The surface this binder covered was mostly helical: leucines, alanines and a phenylalanine, bordered by arginines, with short stretches of loop alongside. It belonged to a ribosomal protein of the L7Ae/L30e/S12e/Gadd45 family from Sporomusaceae. The binder, an 85-residue miniprotein, lay against it with its first two helices.

The target sequence: MSLQEQRVISLLGLAQRAGRLISGEVAVRKAMQQKKVELLLIAADASANTRKSYQDAAAYYGVTYILFSSKLEMGEGIGKAHRAAVALTDKGFAARVQELVRQSEMNMGVD

The starting binder: DSIKEEVDRILEEIAEEFEEDDVDDEIRRLRRKQLSLLFKVLGALSEAEKGRRRRRNRRKARKYLRKARRLHRKLKRLIARRRRQ

Structure prediction before any mutation:
């Protein structure tokens, strides 16, 4: 796990503690419907069907999403079991997470 | 950016203190308030980076950061006091 991935996972734990992270399929979908979600993180190792389902929902409700980490790492980072997706509800926090992910992509030379 | 670096440092300190926060409702409540202020710093910096009222948003970020620092010092004192009892 990269340094930037570790930093993001730590930040997810803080967002959970601050009441600014939503997890669980029903809760995440409801939060997107209610326009509460600033960023949706979808586990990169989720099944193709699960990824597509979340991506389609995010697109429909106008929610920005990224593929990130794994179900295990995201779940453990927030003190829960495996989580295929988590939703961040805070604008500034979501912006920082996106910045860290972009930095990781630049450091690895990905287009 | 020195503001973002300080926010990152404080967030990392909070993450390392995670286990100590769970034993006291007052500490937990103040930590939530502190995190809210730190998130507002990040939000203001995000707006400034988009070119939206850059100087005004950076002033806003500094204001929120001062409040977060004050809570950080208060939390350290409160935690130290509770450990002595």
């Amino acid at each position: 796990m990269s340094l930037q991935e570790q930093r993001v996972i730590s930040l997810l734990g803080l967002a959970q503690r601050a009441g600014r992270l939503i997890s669980g399929e029903v809760a995440v979908r409801k939060a997107m419907q209610q326009k509460k979600v600033e960023l949706l993180l979808i586990a990169a190792d989720a099944s193709a069907n699960t990824r597509k389902s979340y991506q389609d929902a995010a697109a429909y409700y106008g929610v920005t999403y990224i593929l990130f980490s794994s179900k295990l790492e995201m779940g453990e980072g927030i003190g829960k079991a495996h989580r295929a997706a988590v939703a961040l509800t805070d604008k500034g926090f979501a912006a920082r997470v996106q910045e860290l992910v972009r930095q990781s992509e630049m450091n690895m030379g990905v287009d | 950016d020195s503001i973002k670096e300080e926010v990152d440092r404080i967030l990392e300190e909070i993450a390392e203190e995670f286990e100590e926060d769970d034993v006291d409702d007052e500490i937990r409540r103040l930590r939530r308030k502190q995190l809210s202020l730190l998130f507002k710093v990040l939000g203001a910096l995000s707006e400034a980076e988009k070119g939206r009222r850059r100087r005004r948003n950076r002033r806003k970020a500094r204001k929120y950061l001062r409040k977060a620092r004050r809570l950080h010092r208060k939390l350290k004192r409160l935690i130290a006091r509770r450990r002595r009892q």

The structures and binding effects all came from a prediction model, so they were presumably sensible guesses, but none was measured. Each trial edited the best design so far, the current lead.

## Trial 1: Position 4

K4->L, in the binder's first helix, scored above the starting design. The lysine had formed a salt bridge with the target's E99, but it also held a positive charge near the target's R96. Leucine gave up the bridge and packed against R96. Trading repulsion for contact with the arginine's hydrocarbon stem probably paid for the loss. This became the current lead.

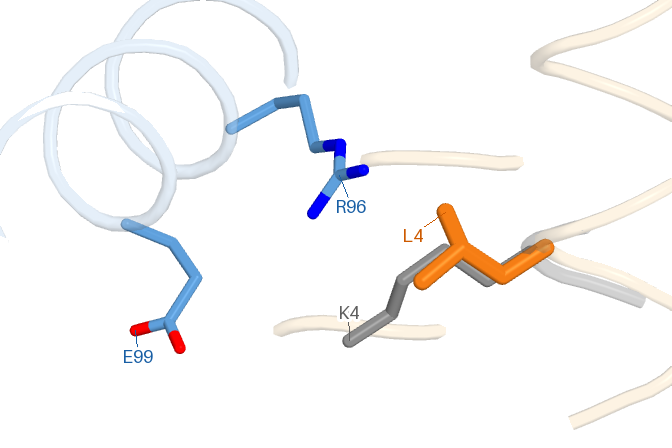
K4->L beside the target's R96 and E99, with the old side chain gray, the new one orange and target residues blue. Each close-up shows one of several predicted models, with close polar atoms joined by dashes; the discussion ignores those that don't recur across predictions.

## Trial 2: Position 33

K33->E left predicted binding essentially unchanged. Neither side chain at this second-helix position kept a contact with the target, which may explain why reversing the charge mattered so little. The binder's I14 and L35 picked up contacts with the target's L14, to no evident benefit. K33 stayed.

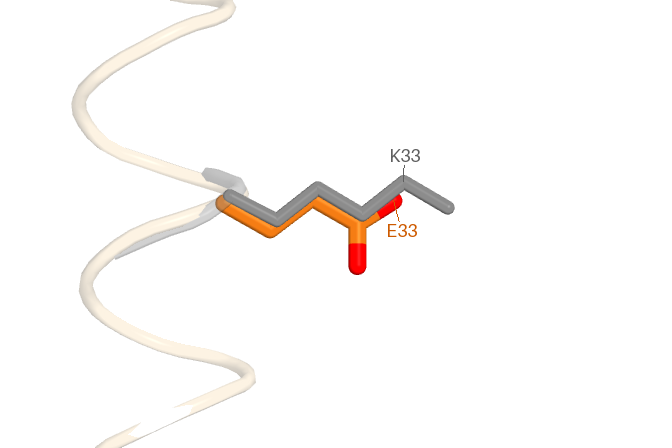
K33->E, with no target residue near enough to draw.

## Trial 3: Positions 8 and 42

D8->H + L42->K scored far below the current lead, and the model could no longer place the binder reliably. D8 had formed salt bridges with the target's R7 and R96, while L42 rested on its G92 and R96. The pair removed a negative charge and added a positive one near arginines, a plausible problem, though neither edit could be blamed alone. Both were dropped.

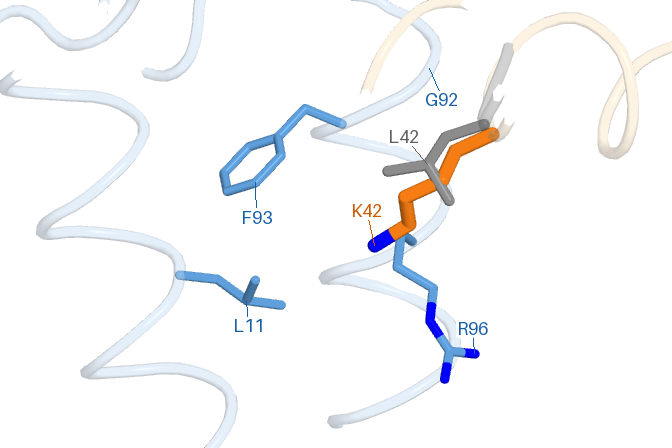
L42->K laid onto the earlier pose, with the target's L11, G92, F93 and R96.

## Trial 4: Position 39

F39->Y was predicted to impair binding severely. In the second helix, the phenylalanine had sat among the target's A15, A18, R20, D90 and F93; with tyrosine, no dependable pose emerged. The added hydroxyl needs both room and a hydrogen-bond partner, and this spot may have lacked either. The edit was discarded.

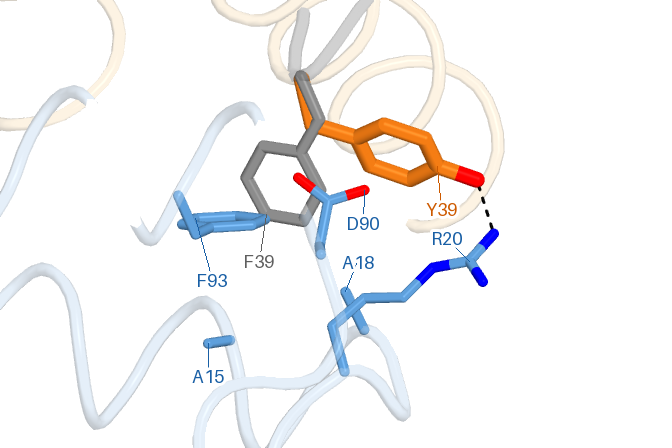
F39->Y among the target's A15, A18, R20, D90 and F93.

## Trial 5: Positions 4 and 35

With L4->T + L35->G, the design scored far below the current lead, and its placement became uncertain. L4 had leaned on the target's R96, and L35 on its A18. Threonine offers less nonpolar surface, while glycine offers no side chain and tends to loosen a helix. Either could have done the damage, and neither was kept.

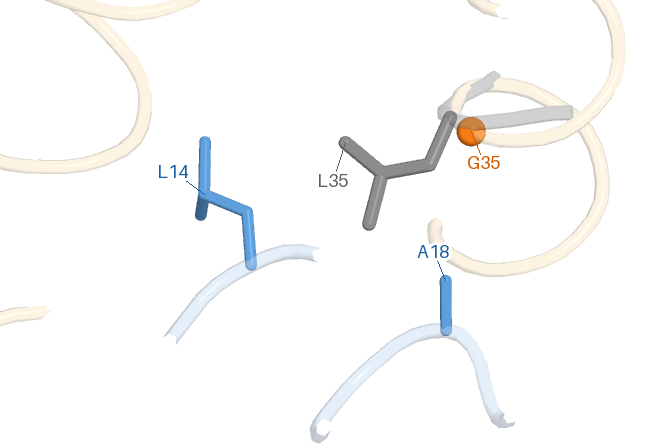
L35->G laid onto the earlier pose, near the target's L14 and A18.

## Trial 6: Position 12

E12->D scored below the current lead. The first-helix glutamate had only grazed the target's R7, whereas aspartate formed a salt bridge with it, so the contacts did not explain the decline. Aspartate's poorer fit to helices may have contributed. E12 remained.

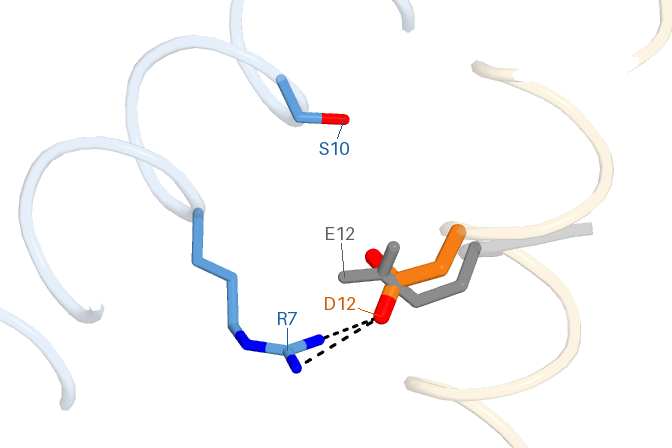
E12->D beside the target's R7 and S10.

## Trial 7: Position 14

I14->M was predicted to impair binding greatly. The first-helix isoleucine had just brushed the target's L14, yet with methionine the binder had no trustworthy pose. So light a contact hardly accounted for this; perhaps the longer, unbranched chain disturbed local packing. The lead kept I14.

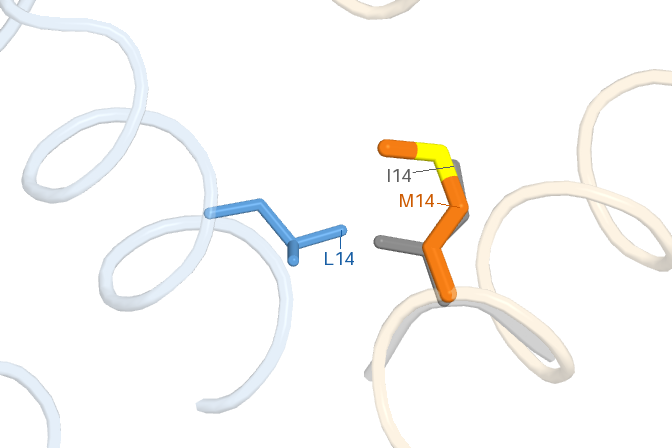
I14->M laid onto the earlier pose, next to the target's L14.

## Trial 8: Position 4

L4->F scored far below the current lead. Like leucine, the ring lay against the target's R96, but farther away the binder's R32 lost its packing on the target's A18, and F39 lost the target's D90. The bulkier residue may have disturbed how the helices sat. Leucine was retained.

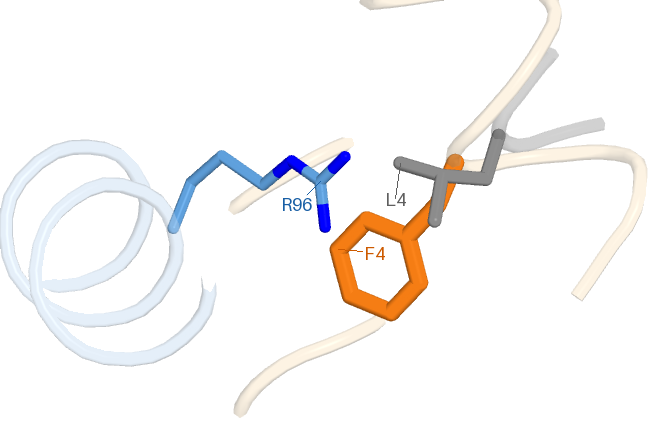
L4->F against the target's R96.

## Trial 9: Position 54

For R54->V, in the third helix, the prediction was sharply impaired binding. Neither residue had a lasting contact with the target, so the interface offered no explanation. Valine suits helices less well than arginine, and an effect on the binder's own fold was possible. It was set aside.

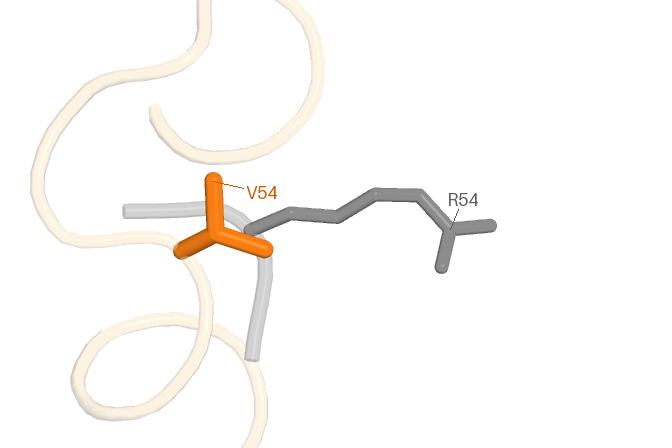
R54->V, with no target residue close enough to show.

## Trial 10: Position 39

F39->A scored far above the current lead. Of phenylalanine's partners on the target, A15, A18, R20, D90 and F93, alanine kept only F93. Meanwhile the binder's I14 gained the target's L14, and its L35 gained the target's L14 and R17.

The ring had apparently been too large, and removing it may have let the helices settle. That would also fit the result with the still larger tyrosine: touching many residues need not mean fitting well. A39 joined L4 in the current lead.

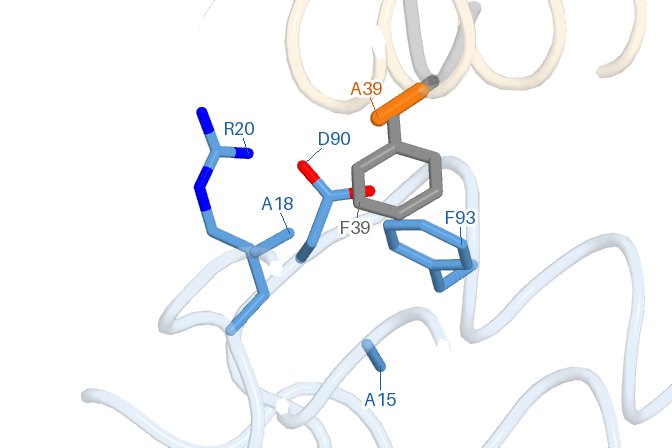
F39->A with the target's A15, A18, R20, D90 and F93.

## Trial 11: Positions 12 and 32

Together, E12->V + R32->F were predicted to impair binding heavily. R32 had hydrogen-bonded to the backbone of the target's R17, which a phenylalanine side chain cannot do, and F32 found no stable partner. The pose moved, and V12 met the target's R96 where E12 had skimmed R7. The binder's I14 also lost the target's L14, and L35 lost R17. The edits' shares could not be separated, and both were abandoned.

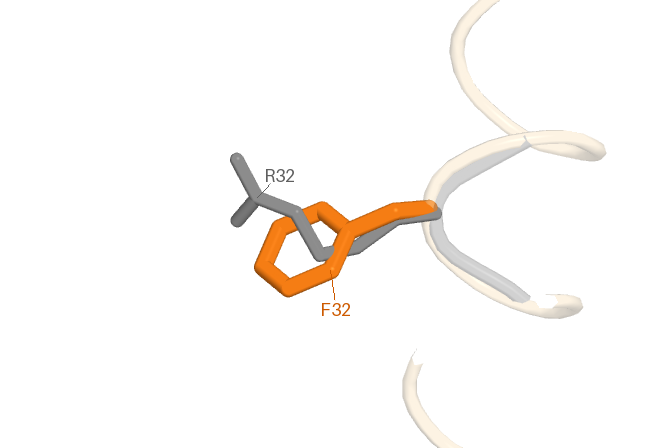
R32->F, with the old binder laid onto the new pose and no target residue within drawing range.

## Trial 12: Positions 4 and 42

L4->D + L42->Q scored far below the current lead and left the binding pose in doubt. Both leucines had packed on the target's R96, with L42 also covering its G92. Aspartate might seem a natural partner for arginine, but these polar replacements probably sacrificed useful nonpolar packing at one or both positions. The lead stood.

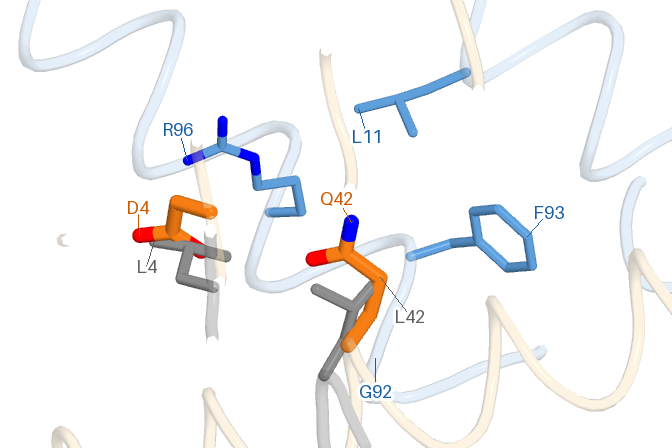
L4->D + L42->Q, with the target's L11, G92, F93 and R96.

## Trial 13: Positions 36 and 42

S36->L + L42->Y, both in the second helix, was predicted to improve binding. Serine had hydrogen-bonded to the target's R20; leucine instead packed on its A18 and R20. Tyrosine kept L42's partners, the target's G92 and R96, while the binder's R32 lost its hydrogen bond to the target's R17 backbone.

Broader packing may have outweighed the lost hydrogen bonds, since a ring can lie flat over glycine and along arginine. Neither edit was tested alone, and both entered the current lead.

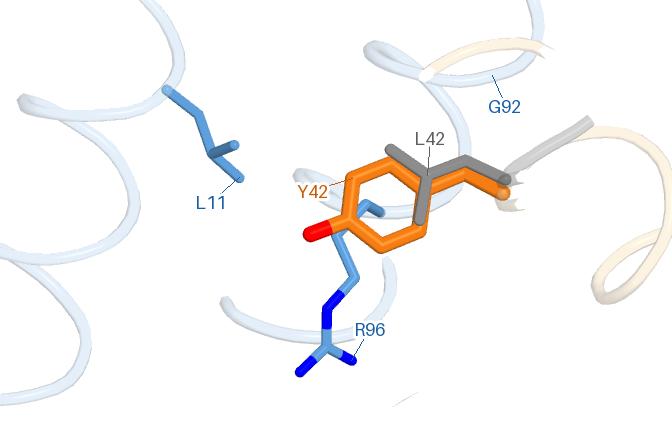
L42->Y beside the target's L11, G92 and R96.

## Trial 14: Position 35

L35->A scored far below the current lead. Leucine had spanned the target's L14, R17 and A18, and alanine no longer reached R17. The binder's A15 also lost the target's L14. New contacts, from D8 to the target's R7 and from the binder's L11 to the target's S10 and L11, did not compensate. Leucine's bulk seemed to fill needed space, consistent with the earlier glycine pair, and it stayed.

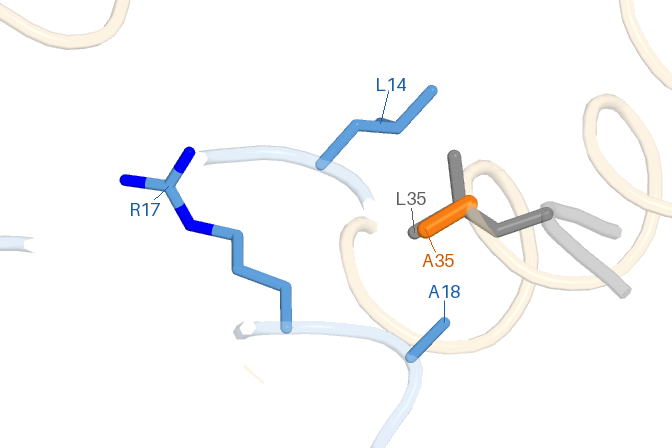
L35->A facing the target's L14, R17 and A18.

## Trial 15: Position 22

D22->P scored about level with the current lead. Neither residue engaged the target steadily. Proline usually disrupts helices, but this position lay near the end of the first helix, where it may have been easier to accommodate. The edit was not adopted.

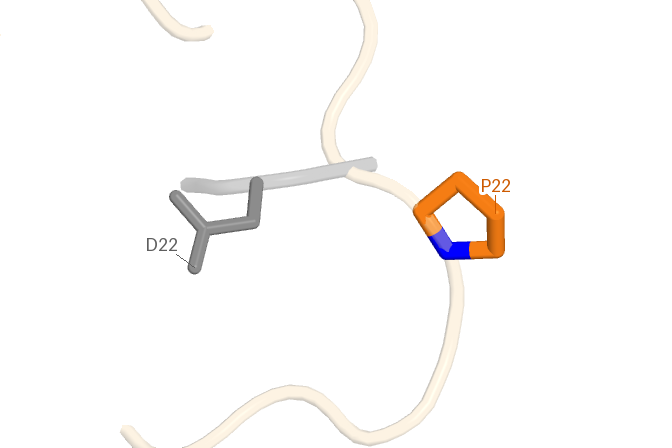
D22->P, with the old binder laid onto the new pose and no target residue near enough to appear.

## Trial 16: Position 14

I14->V made little difference to predicted binding. Both residues packed on the target's L14 and had a hydrogen bond to its R17 involving the backbone. Valine preserves isoleucine's branching near the main chain, which methionine lacked, and that may have been why it was tolerated. I14 was kept.

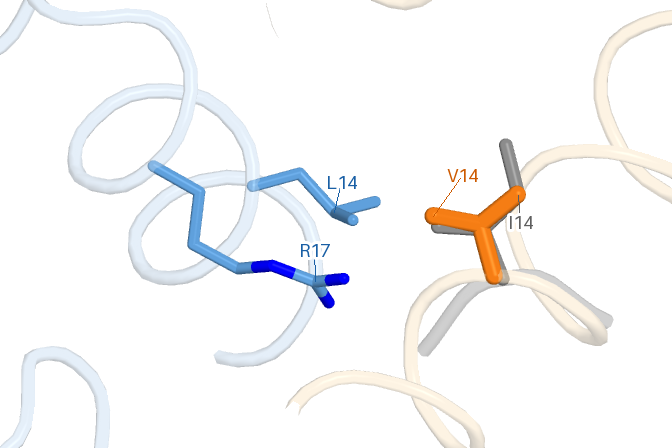
I14->V with the target's L14 and R17.

## What the predictions favored

The best design was the lead from trial 13, carrying K4->L + S36->L + F39->A + L42->Y. It scored far above the start, and its interface was modelled with confidence.

Its sequence: DSILEEVDRILEEIAEEFEEDDVDDEIRRLRRKQLLLLAKVYGALSEAEKGRRRRRNRRKARKYLRKARRLHRKLKRLIARRRRQ

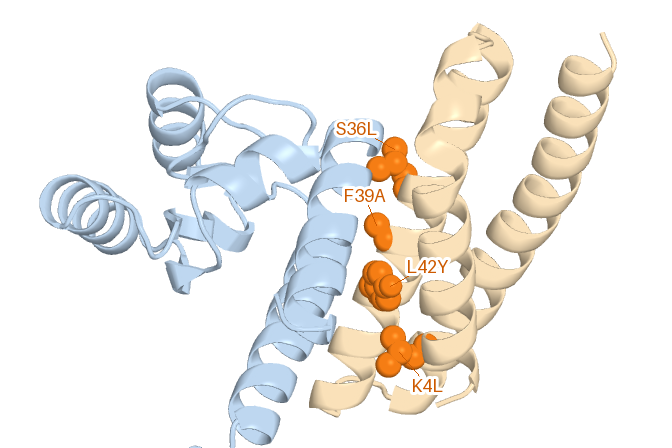
The final complex, with the target pale blue, the binder pale orange and side chains that differ from the start as orange spheres.

The predictions favored nonpolar side chains sized to their sites. On the binder, position 4 suited leucine against the target's R96, position 35 needed leucine's reach across the target's L14, R17 and A18, and position 39 preferred a small alanine against F93. L36 over the target's A18 and R20 and Y42 over its G92 and R96 were favored as a pair. Position 14 accepted isoleucine or valine.

Around these, the binder's L11 and A15 covered the target's L14, F18 lay on R17, and R32 on A18. The acidic D8 paired with the target's R7 and R96, and E12 with R7, although these contacts were not each shown to be necessary.

The predictions argued against rings at binder positions 4 and 39, methionine at 14, aspartate at 12, valine at 54 and shrinking 35. Polar replacements at 4 and 42 also fared badly, though only in paired edits. Despite its many arginines, this surface seemed chiefly to reward close nonpolar packing, including along the arginines themselves.